# Shaping a minibinder against FliL

The target is the flagellar protein FliL from Helicobacter.

Target sequence: MLSRGSISKLVEVFLLLGFIHMAIGADDMSSYYNVYKTAKFNYPIEKDIISNLKSATPDDIKSGGFIKFKVTLYFDESKLQAEMSAKEDIIRHIIILAVSGFEASTLQSSSGKKELADFIVANVNAILTAGQVRGVAFGDFVIQS

Starting binder: SDGLTEPQRRRQAEAYIAKLILENAEELIAIVDEKHAALDKAKTAEEAIAVVRKAQRKMIAVLVKQLKKRLSPEKAAYYEKVLRENAKIFIN

The two are predicted to dock like this:
């Protein structure tokens, strides 16, 4: 019999190995679209995210363009508020690193933005210890390529 | 070949790996505990990412050992490929 703490850590194992769909299921993925309606808490990242985007020509990093956007993180554990405040600089850097791996062409579509959102959630959750982010929302999404 | 399509073979591999995760839960959870302790000390994004990558490598090593122990070399190699591909959902 696993404790609630052990079950949470076992879920974290599945998440860290990229087996999210096996742990959560398809119905849980569809709830991502309702995160602003159902999440108990949010954390708006104070500073805009500004980053270079991945270039189609790896030798010319600047040819990929750049992006500027706002991020709000959504969650259900009140303990995460303090952790997010304490780790905001680390979280911002992780978001910048995540988005810098995307090409501008990918981010022009809604499916590409969803892929970015899922990637940000996975990477931010990997460094949290007090709970998990359910989803993110973007604001003022500007791509210059 | 076993008559499965590639998507069916991947689902079969993922189901088997999920079973191995459950069977090795104690050892894998100990890696989570180690990761959390190290994350409490991390001061930069680079340090935190390195902690996460180390935890992933250790978990993969645990599971790859089990795959090689239980499966033919061909199946073990394919399941290892699936395991490592799934773990790529993180930054580099």
């Amino acid at each position: 019999m696993l404790s609630r703490g052990s079950i949470s850590k076992l879920v974290e194992v599945f998440l860290l190995l990229g087996f999210i769909h096996m742990a959560i299921g398809a119905d849980d993925m569809s709830s991502y679209y309702n995160v602003y309606k159902t999440a108990k808490f949010n954390y708006p990242i104070e500073k805009d995210i500004i980053s270079n985007l991945k270039s189609a020509t790896p030798d010319d990093i600047k040819s990929g363009g750049f992006i500027k956007f706002k991020v709000t993180l959504y969650f259900d554990e009140s303990k995460l508020q303090a952790e997010m405040s304490a780790k905001e600089d680390i979280i911002r850097h992780i978001i910048i690193l995540a988005v810098s791996g995307f090409e501008a062409s990918t981010l022009q579509s809604s499916s590409g933005k969803k892929e970015l959102a899922d990637f940000i959630v996975a990477n931010v959750n990997a460094i949290l210890t007090a709970g998990q982010v359910r989803g993110v929302a973007f604001g003022d999404f500007v791509i210059q390529s | 070949s076993d008559g499965l399509t590639e998507p069916q073979r991947r689902r079969q591999a993922e189901a088997y790996i999920a079973k191995l995760i459950l069977e090795n839960a104690e050892e894998l959870i100990a890696i989570v505990d180690e990761k959390h302790a190290a994350l409490d000390k991390a001061k930069t994004a680079e340090e935190a990412i390195a902690v996460v990558r180390k935890a992933q490598r250790k978990m993969i090593a645990v599971l790859v050992k089990q795959l090689k122990k239980r499966l033919s070399p061909e199946k073990a190699a394919y399941y290892e490929k699936v395991l490592r591909e799934n773990a790529k959902i993180f930054i580099n």

Nothing here is measured in the laboratory: all structures and effects on binding are computational predictions.

## Helix 3

The first mutant, N86→D, outperforms the starting design in silico. In the binder's third helix, N86 rests against target G18 and F19, whereas aspartate only grazes target L17 and G18. Target L17 also loses its contact with binder L83 and its backbone hydrogen bond with binder A87. Aspartate adds a negative charge with little change in shape, but the thinner contacts do not explain the gain. This mutant becomes the incumbent, the best design so far, on which further mutations are made.

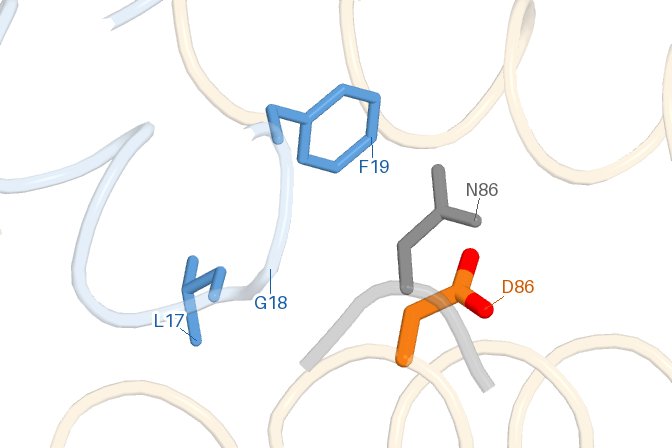
N86→D beside target L17, G18 and F19, with the old side chain in gray, the new in orange and target residues in blue. Throughout, dashed lines are the polar contacts of just the one model drawn; the text goes by what most predictions agree on, which may be fewer bonds.

## The far end of helix 1 and the binder's loops

K35→E is far inferior to the incumbent by the score. The helix 1 lysine forms a salt bridge with target E12, lies against target L16 and donates a hydrogen bond to the backbone of target A126. Glutamate gives these up and puts its negative charge close to that of E12. The binder shifts, its H36 and L39 leaving target T129 while its N-terminal end meets target Y43 and P44. Turning attraction into repulsion is the likely cause.

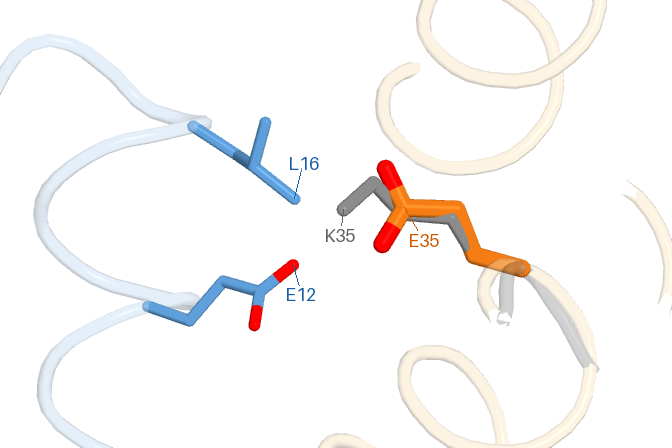
K35→E near target E12 and L16, with the old binder superimposed on the new pose.

With F90→T, the design underperforms by a wide margin in silico. F90, in the binder's C-terminal loop, lays its ring against target N123 and A126. The small, polar threonine merely brushes target L16, and binder L39, A48 and V52 lose contacts along target A126–T129. Although helix 3 regains some contacts, they apparently cannot replace a broad nonpolar surface here.

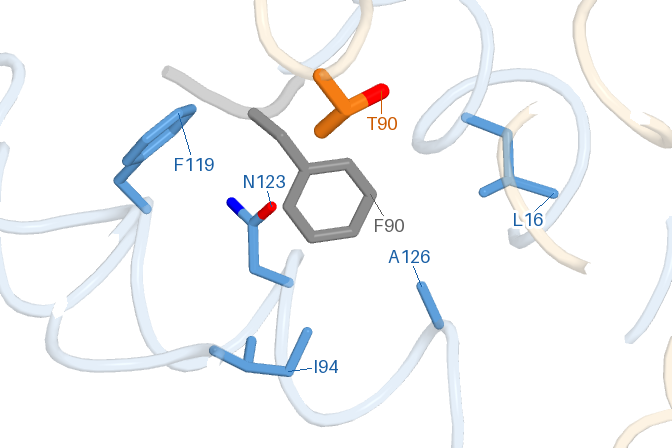
F90→T among target L16, I94, F119, N123 and A126.

D33→F comes out about level with the incumbent and is not kept. The helix 1 aspartate forms a salt bridge with target K9, and phenylalanine leans on that same residue. Lysine offers a hydrocarbon stem as well as a charged tip, so nonpolar contact may make up for the lost ion pair.

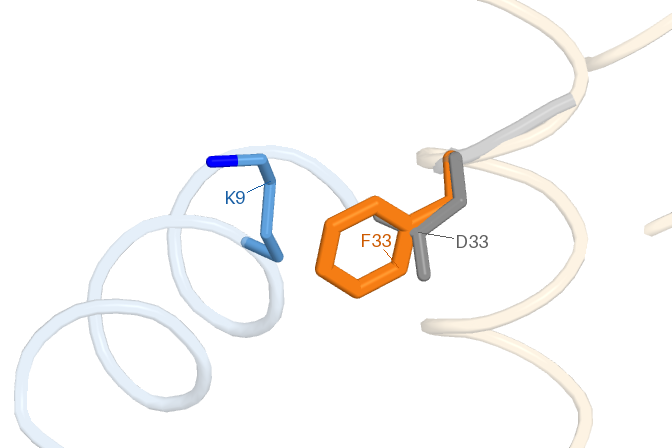
D33→F next to target K9.

The double mutant H36→S/A45→T is greatly inferior by the score. H36, on helix 1, hydrogen-bonds to target E12 and touches target T129, while A45, on helix 2, sits against target I90 and H93. Neither replacement holds a lasting contact, and the binder moves, losing the hydrogen bond from its K35 to target A126. Serine may be too short and threonine too bulky, but their effects cannot be separated.

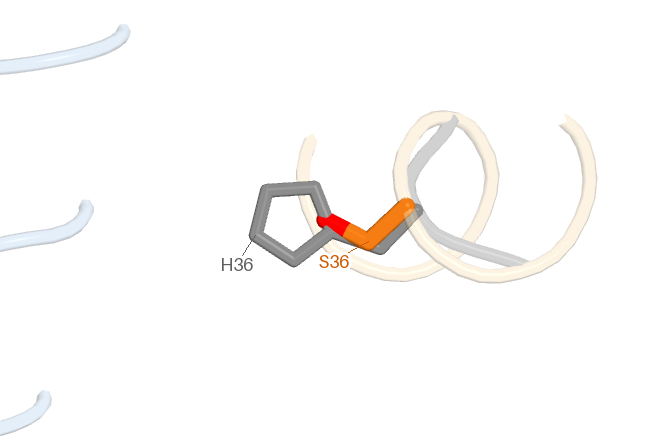
H36→S, with the old binder superimposed on the new pose and no target residue near enough to draw.

D40→A/A42→K underperforms the incumbent in silico. Binder D40, at the end of helix 1, skims target T129, and A42, in the following loop, skims target I90. Both light contacts disappear, and target I127 exchanges binder A48 for V52 as a partner. Each mutation makes the binder more positive, but these modest contact changes offer no clear explanation.

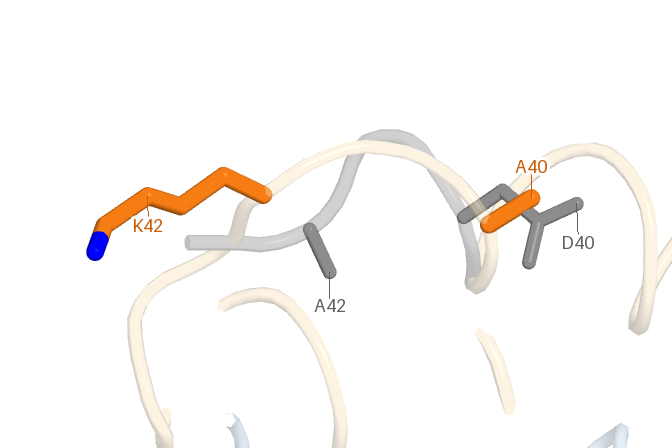
D40→A/A42→K, with the old binder overlaid on the new pose and no target residue within drawing range.

## Helices 1 and 2 along target V13–M22

By the score, M59→I is superior, and it joins N86→D in the incumbent. The helix 2 methionine reaches target V13, L16 and L17; isoleucine keeps V13 and L17. Nearby, binder I21 gains target L10 and V13, while binder I29 releases target L10. A branched, less flexible side chain may fit this hydrophobic patch more neatly, even with a shorter reach.

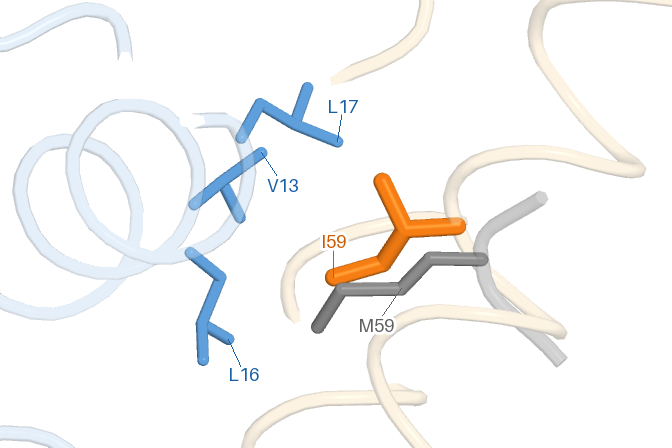
M59→I facing target V13, L16 and L17.

A15→E/Y16→F outperforms the incumbent in silico, so both helix 1 mutations are carried forward. Position 15 only grazes target M22, before and after, and position 16 has no persistent target contact with or without its hydroxyl. Target L10 returns to binder I29 and leaves binder I21 and L22. The contacts do not account for the gain, and neither mutation can be credited alone.

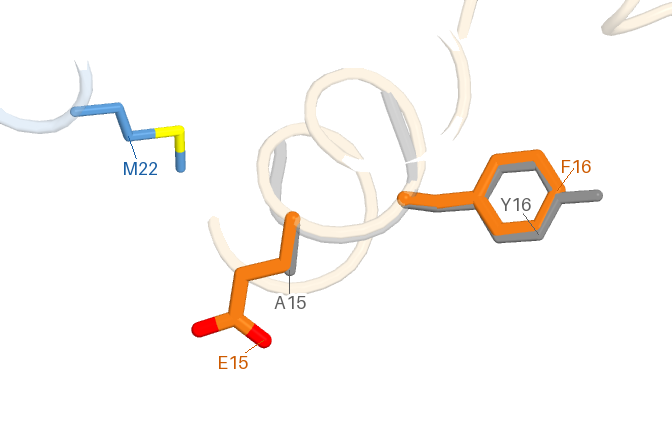
A15→E/Y16→F near target M22.

E15→G/A18→F proves much inferior by the score. Binder A18 sits against target F14; phenylalanine keeps that partner and adds target M22, which glycine at 15 no longer brushes. The added contact is evidently no guarantee of improvement. Glycine may loosen helix 1, or the ring may crowd a space suited to a methyl group, and this mutant cannot distinguish the two.

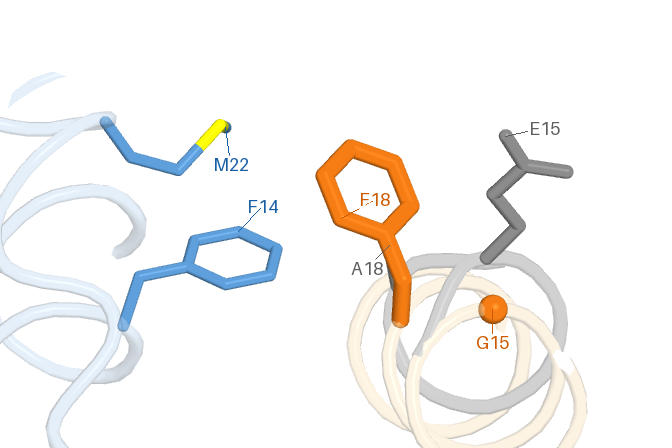
E15→G/A18→F beside target F14 and M22.

## The C-terminal loop, helix 2 and their neighbours

I89→V leaves the score essentially unchanged, and the incumbent stays. Both residues meet target G18 and hydrogen-bond to target N123 through the loop's backbone. That bond does not involve the side chain, which may be why removing a carbon matters so little.

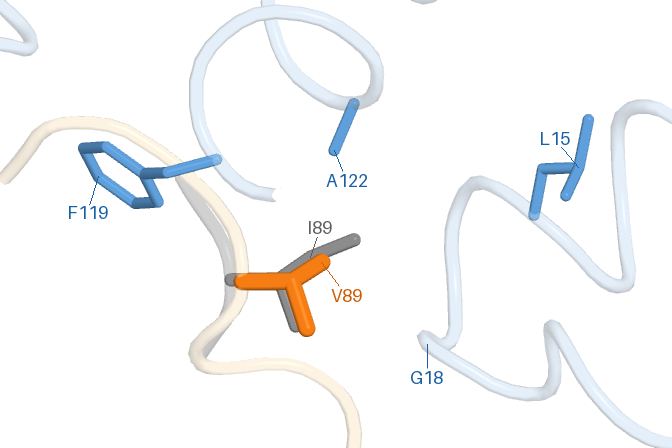
I89→V among target L15, G18, F119 and A122.

The same trimming on helix 2, I60→V, roughly ties with the incumbent and is set aside. Either side chain makes only glancing contact with target L17, so there is probably little interaction to lose.

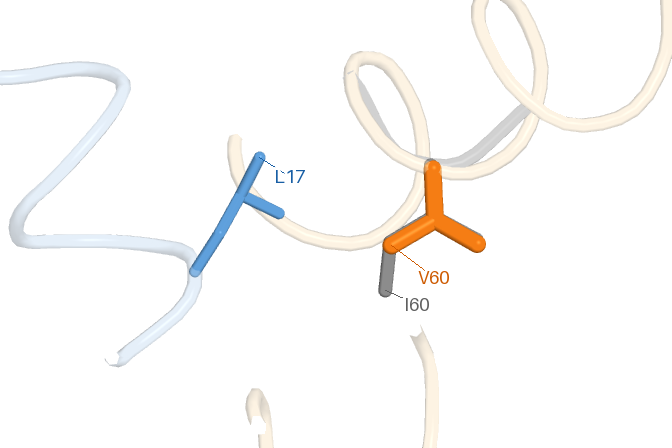
I60→V next to target L17.

In silico, L39→G/F90→A underperforms severely. Binder L39 covers target I127 and T129, and binder F90 spans target L16, N123 and A126. Glycine holds no stable contact, and alanine only skims target L15–G18. The binder changes position, and its K35 loses the hydrogen bond to target A126. Removing two large hydrophobic side chains from adjoining patches plausibly unseats this region, though this mutant alone cannot divide the cost.

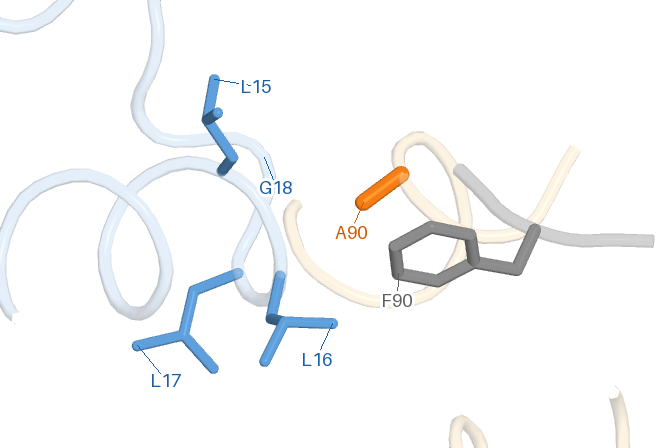
F90→A from the double mutant, near target L15, L16, L17 and G18, with the old binder overlaid on the new pose.

F90→W is inferior to the incumbent by the score. Tryptophan retains target N123 and A126 but trades target L16 for A122. Aromatic character thus seems insufficient: phenylalanine's size and shape may be better suited to bridging the two target helices.

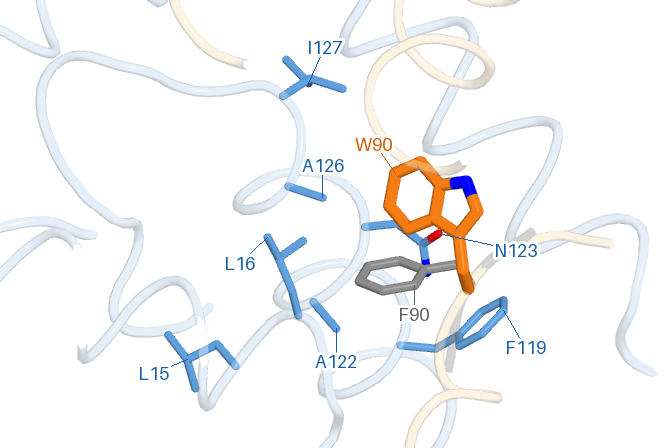
F90→W surrounded by target residues including L16, A122, N123 and A126.

The pair E14→D/A45→L underperforms in silico. On helix 1, the shorter acid still touches target F19. On helix 2, leucine meets target H93 and I94 where alanine meets I90 and H93, and binder A48 loses target I127. The larger side chain might push helix 2 out of place, but a cost from E14→D cannot be excluded.

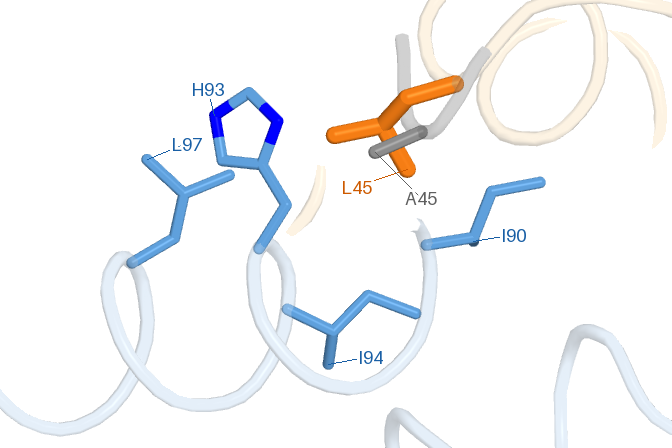
A45→L against target I90, H93, I94 and L97.

I91→M scores on a par with the incumbent and is not adopted. The loop isoleucine nestles among target I94, L97, A98, F119 and N123, with a backbone hydrogen bond to N123. Methionine retains only a faint contact with target F119. The contacts do not explain why so large an apparent loss is tolerated.

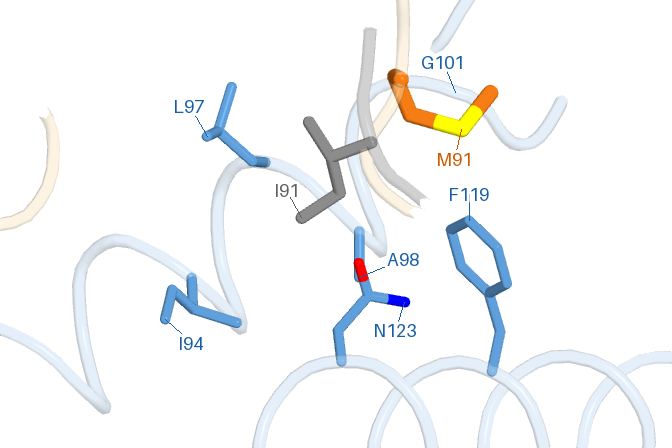
I91→M among target residues including I94, L97, A98, F119 and N123.

## The middle of helix 1 and loop position 90

V32→I makes no appreciable difference in silico, so valine stays. It contacts target K9 from helix 1, and the longer isoleucine also reaches target E12 and V13. There seems to be room for another carbon, but little reward for supplying it.

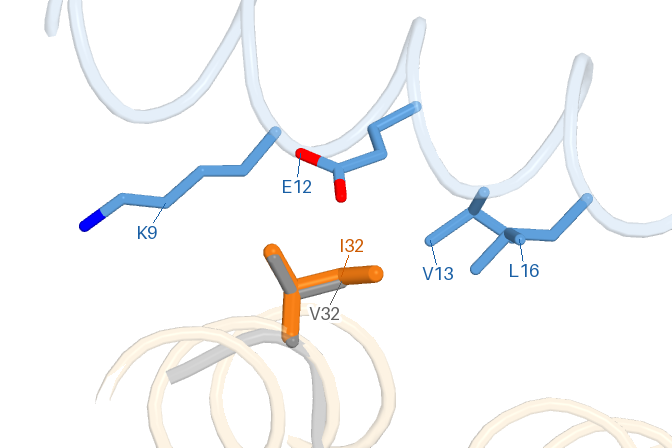
V32→I facing target K9, E12, V13 and L16.

With L22→A, the score holds about steady, and the incumbent is retained. Binder L22 lies against target F14, while alanine makes no lasting contact. Binder A18 and I21 also cover that ring, perhaps making the leucine dispensable.

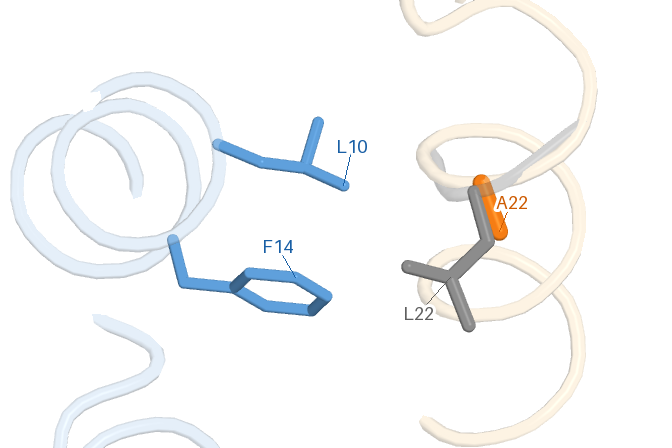
L22→A near target L10 and F14.

F90→A on its own is inferior by the score. The ring's contacts with target L16, N123 and A126 give way to a backbone hydrogen bond to N123, again suggesting that phenylalanine's fit matters. The drop is smaller than for L39→G/F90→A, made from the same incumbent, so binder L39 appears to contribute, at least when the ring is absent.

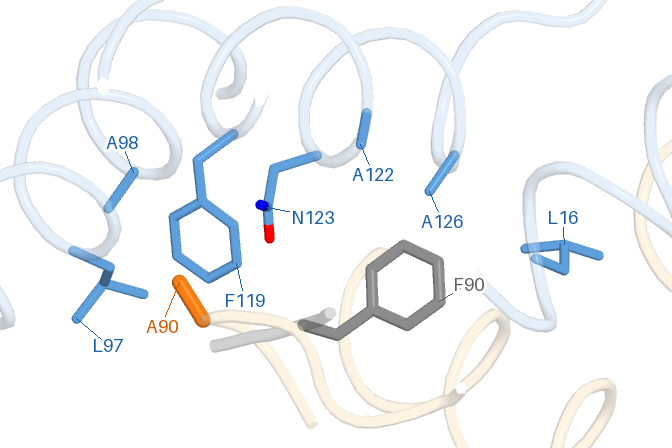
F90→A among target residues including L16, F119, N123 and A126.

E26→P performs much like the incumbent in silico and is not taken up. Neither residue consistently touches the target. Proline lacks the backbone amide hydrogen and usually disturbs a helix, so its tolerance within helix 1 should not be generalized, and the contacts do not explain it. The only contact lost is a distant one, between binder A45 and target I90.

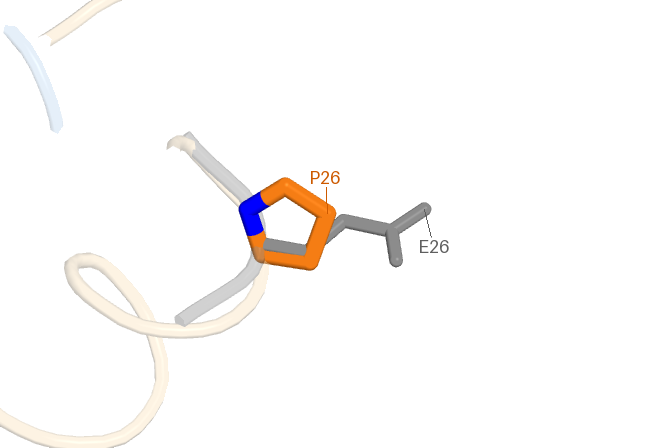
E26→P, with no target residue close enough to show.

## The whole interface

The best design carries A15→E/Y16→F/M59→I/N86→D and is far superior to the start by the score. Its interface is predicted with confidence, and binder L83 and A87 once again contact target L17.

Final binder: SDGLTEPQRRRQAEEFIAKLILENAEELIAIVDEKHAALDKAKTAEEAIAVVRKAQRKIIAVLVKQLKKRLSPEKAAYYEKVLREDAKIFIN

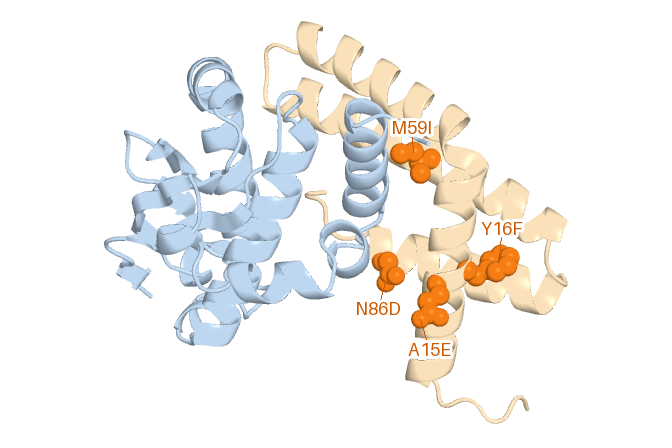
The final complex, with the target in pale blue, the binder in pale orange and side chains that differ from the start as orange spheres.

## What FliL wants from a binder

The predictions favor a nonpolar face against target L10, V13, F14 and L17, supplied by binder A18, I21, A25, L28, I29 and I59. At position 59, isoleucine is preferred to methionine. Beside this face, they favor a positive side chain at binder 35, where lysine pairs with target E12 and hydrogen-bonds to the backbone of target A126.

At binder 90, phenylalanine bridges target L16, N123 and A126 and outperforms threonine, alanine and tryptophan in silico. Leucine at 39 appears to support it by covering target I127 and T129. Keeping a hydrogen-bonding histidine at 36 and small alanines at 18 and 45 also looks prudent, though that evidence comes only from double mutants. Binder D86 and the E15/F16 pair are favored for reasons the contacts leave open.

Binder positions 22, 26, 32, 33, 60, 89 and 91 each tolerate the one substitution tried, without predicted gain. What the predictions disfavor is a negative charge at 35 facing target E12, a smaller or larger replacement for binder F90 and, less certainly, glycine in helix 1 or extra bulk where the binder's alanines lie close against the target.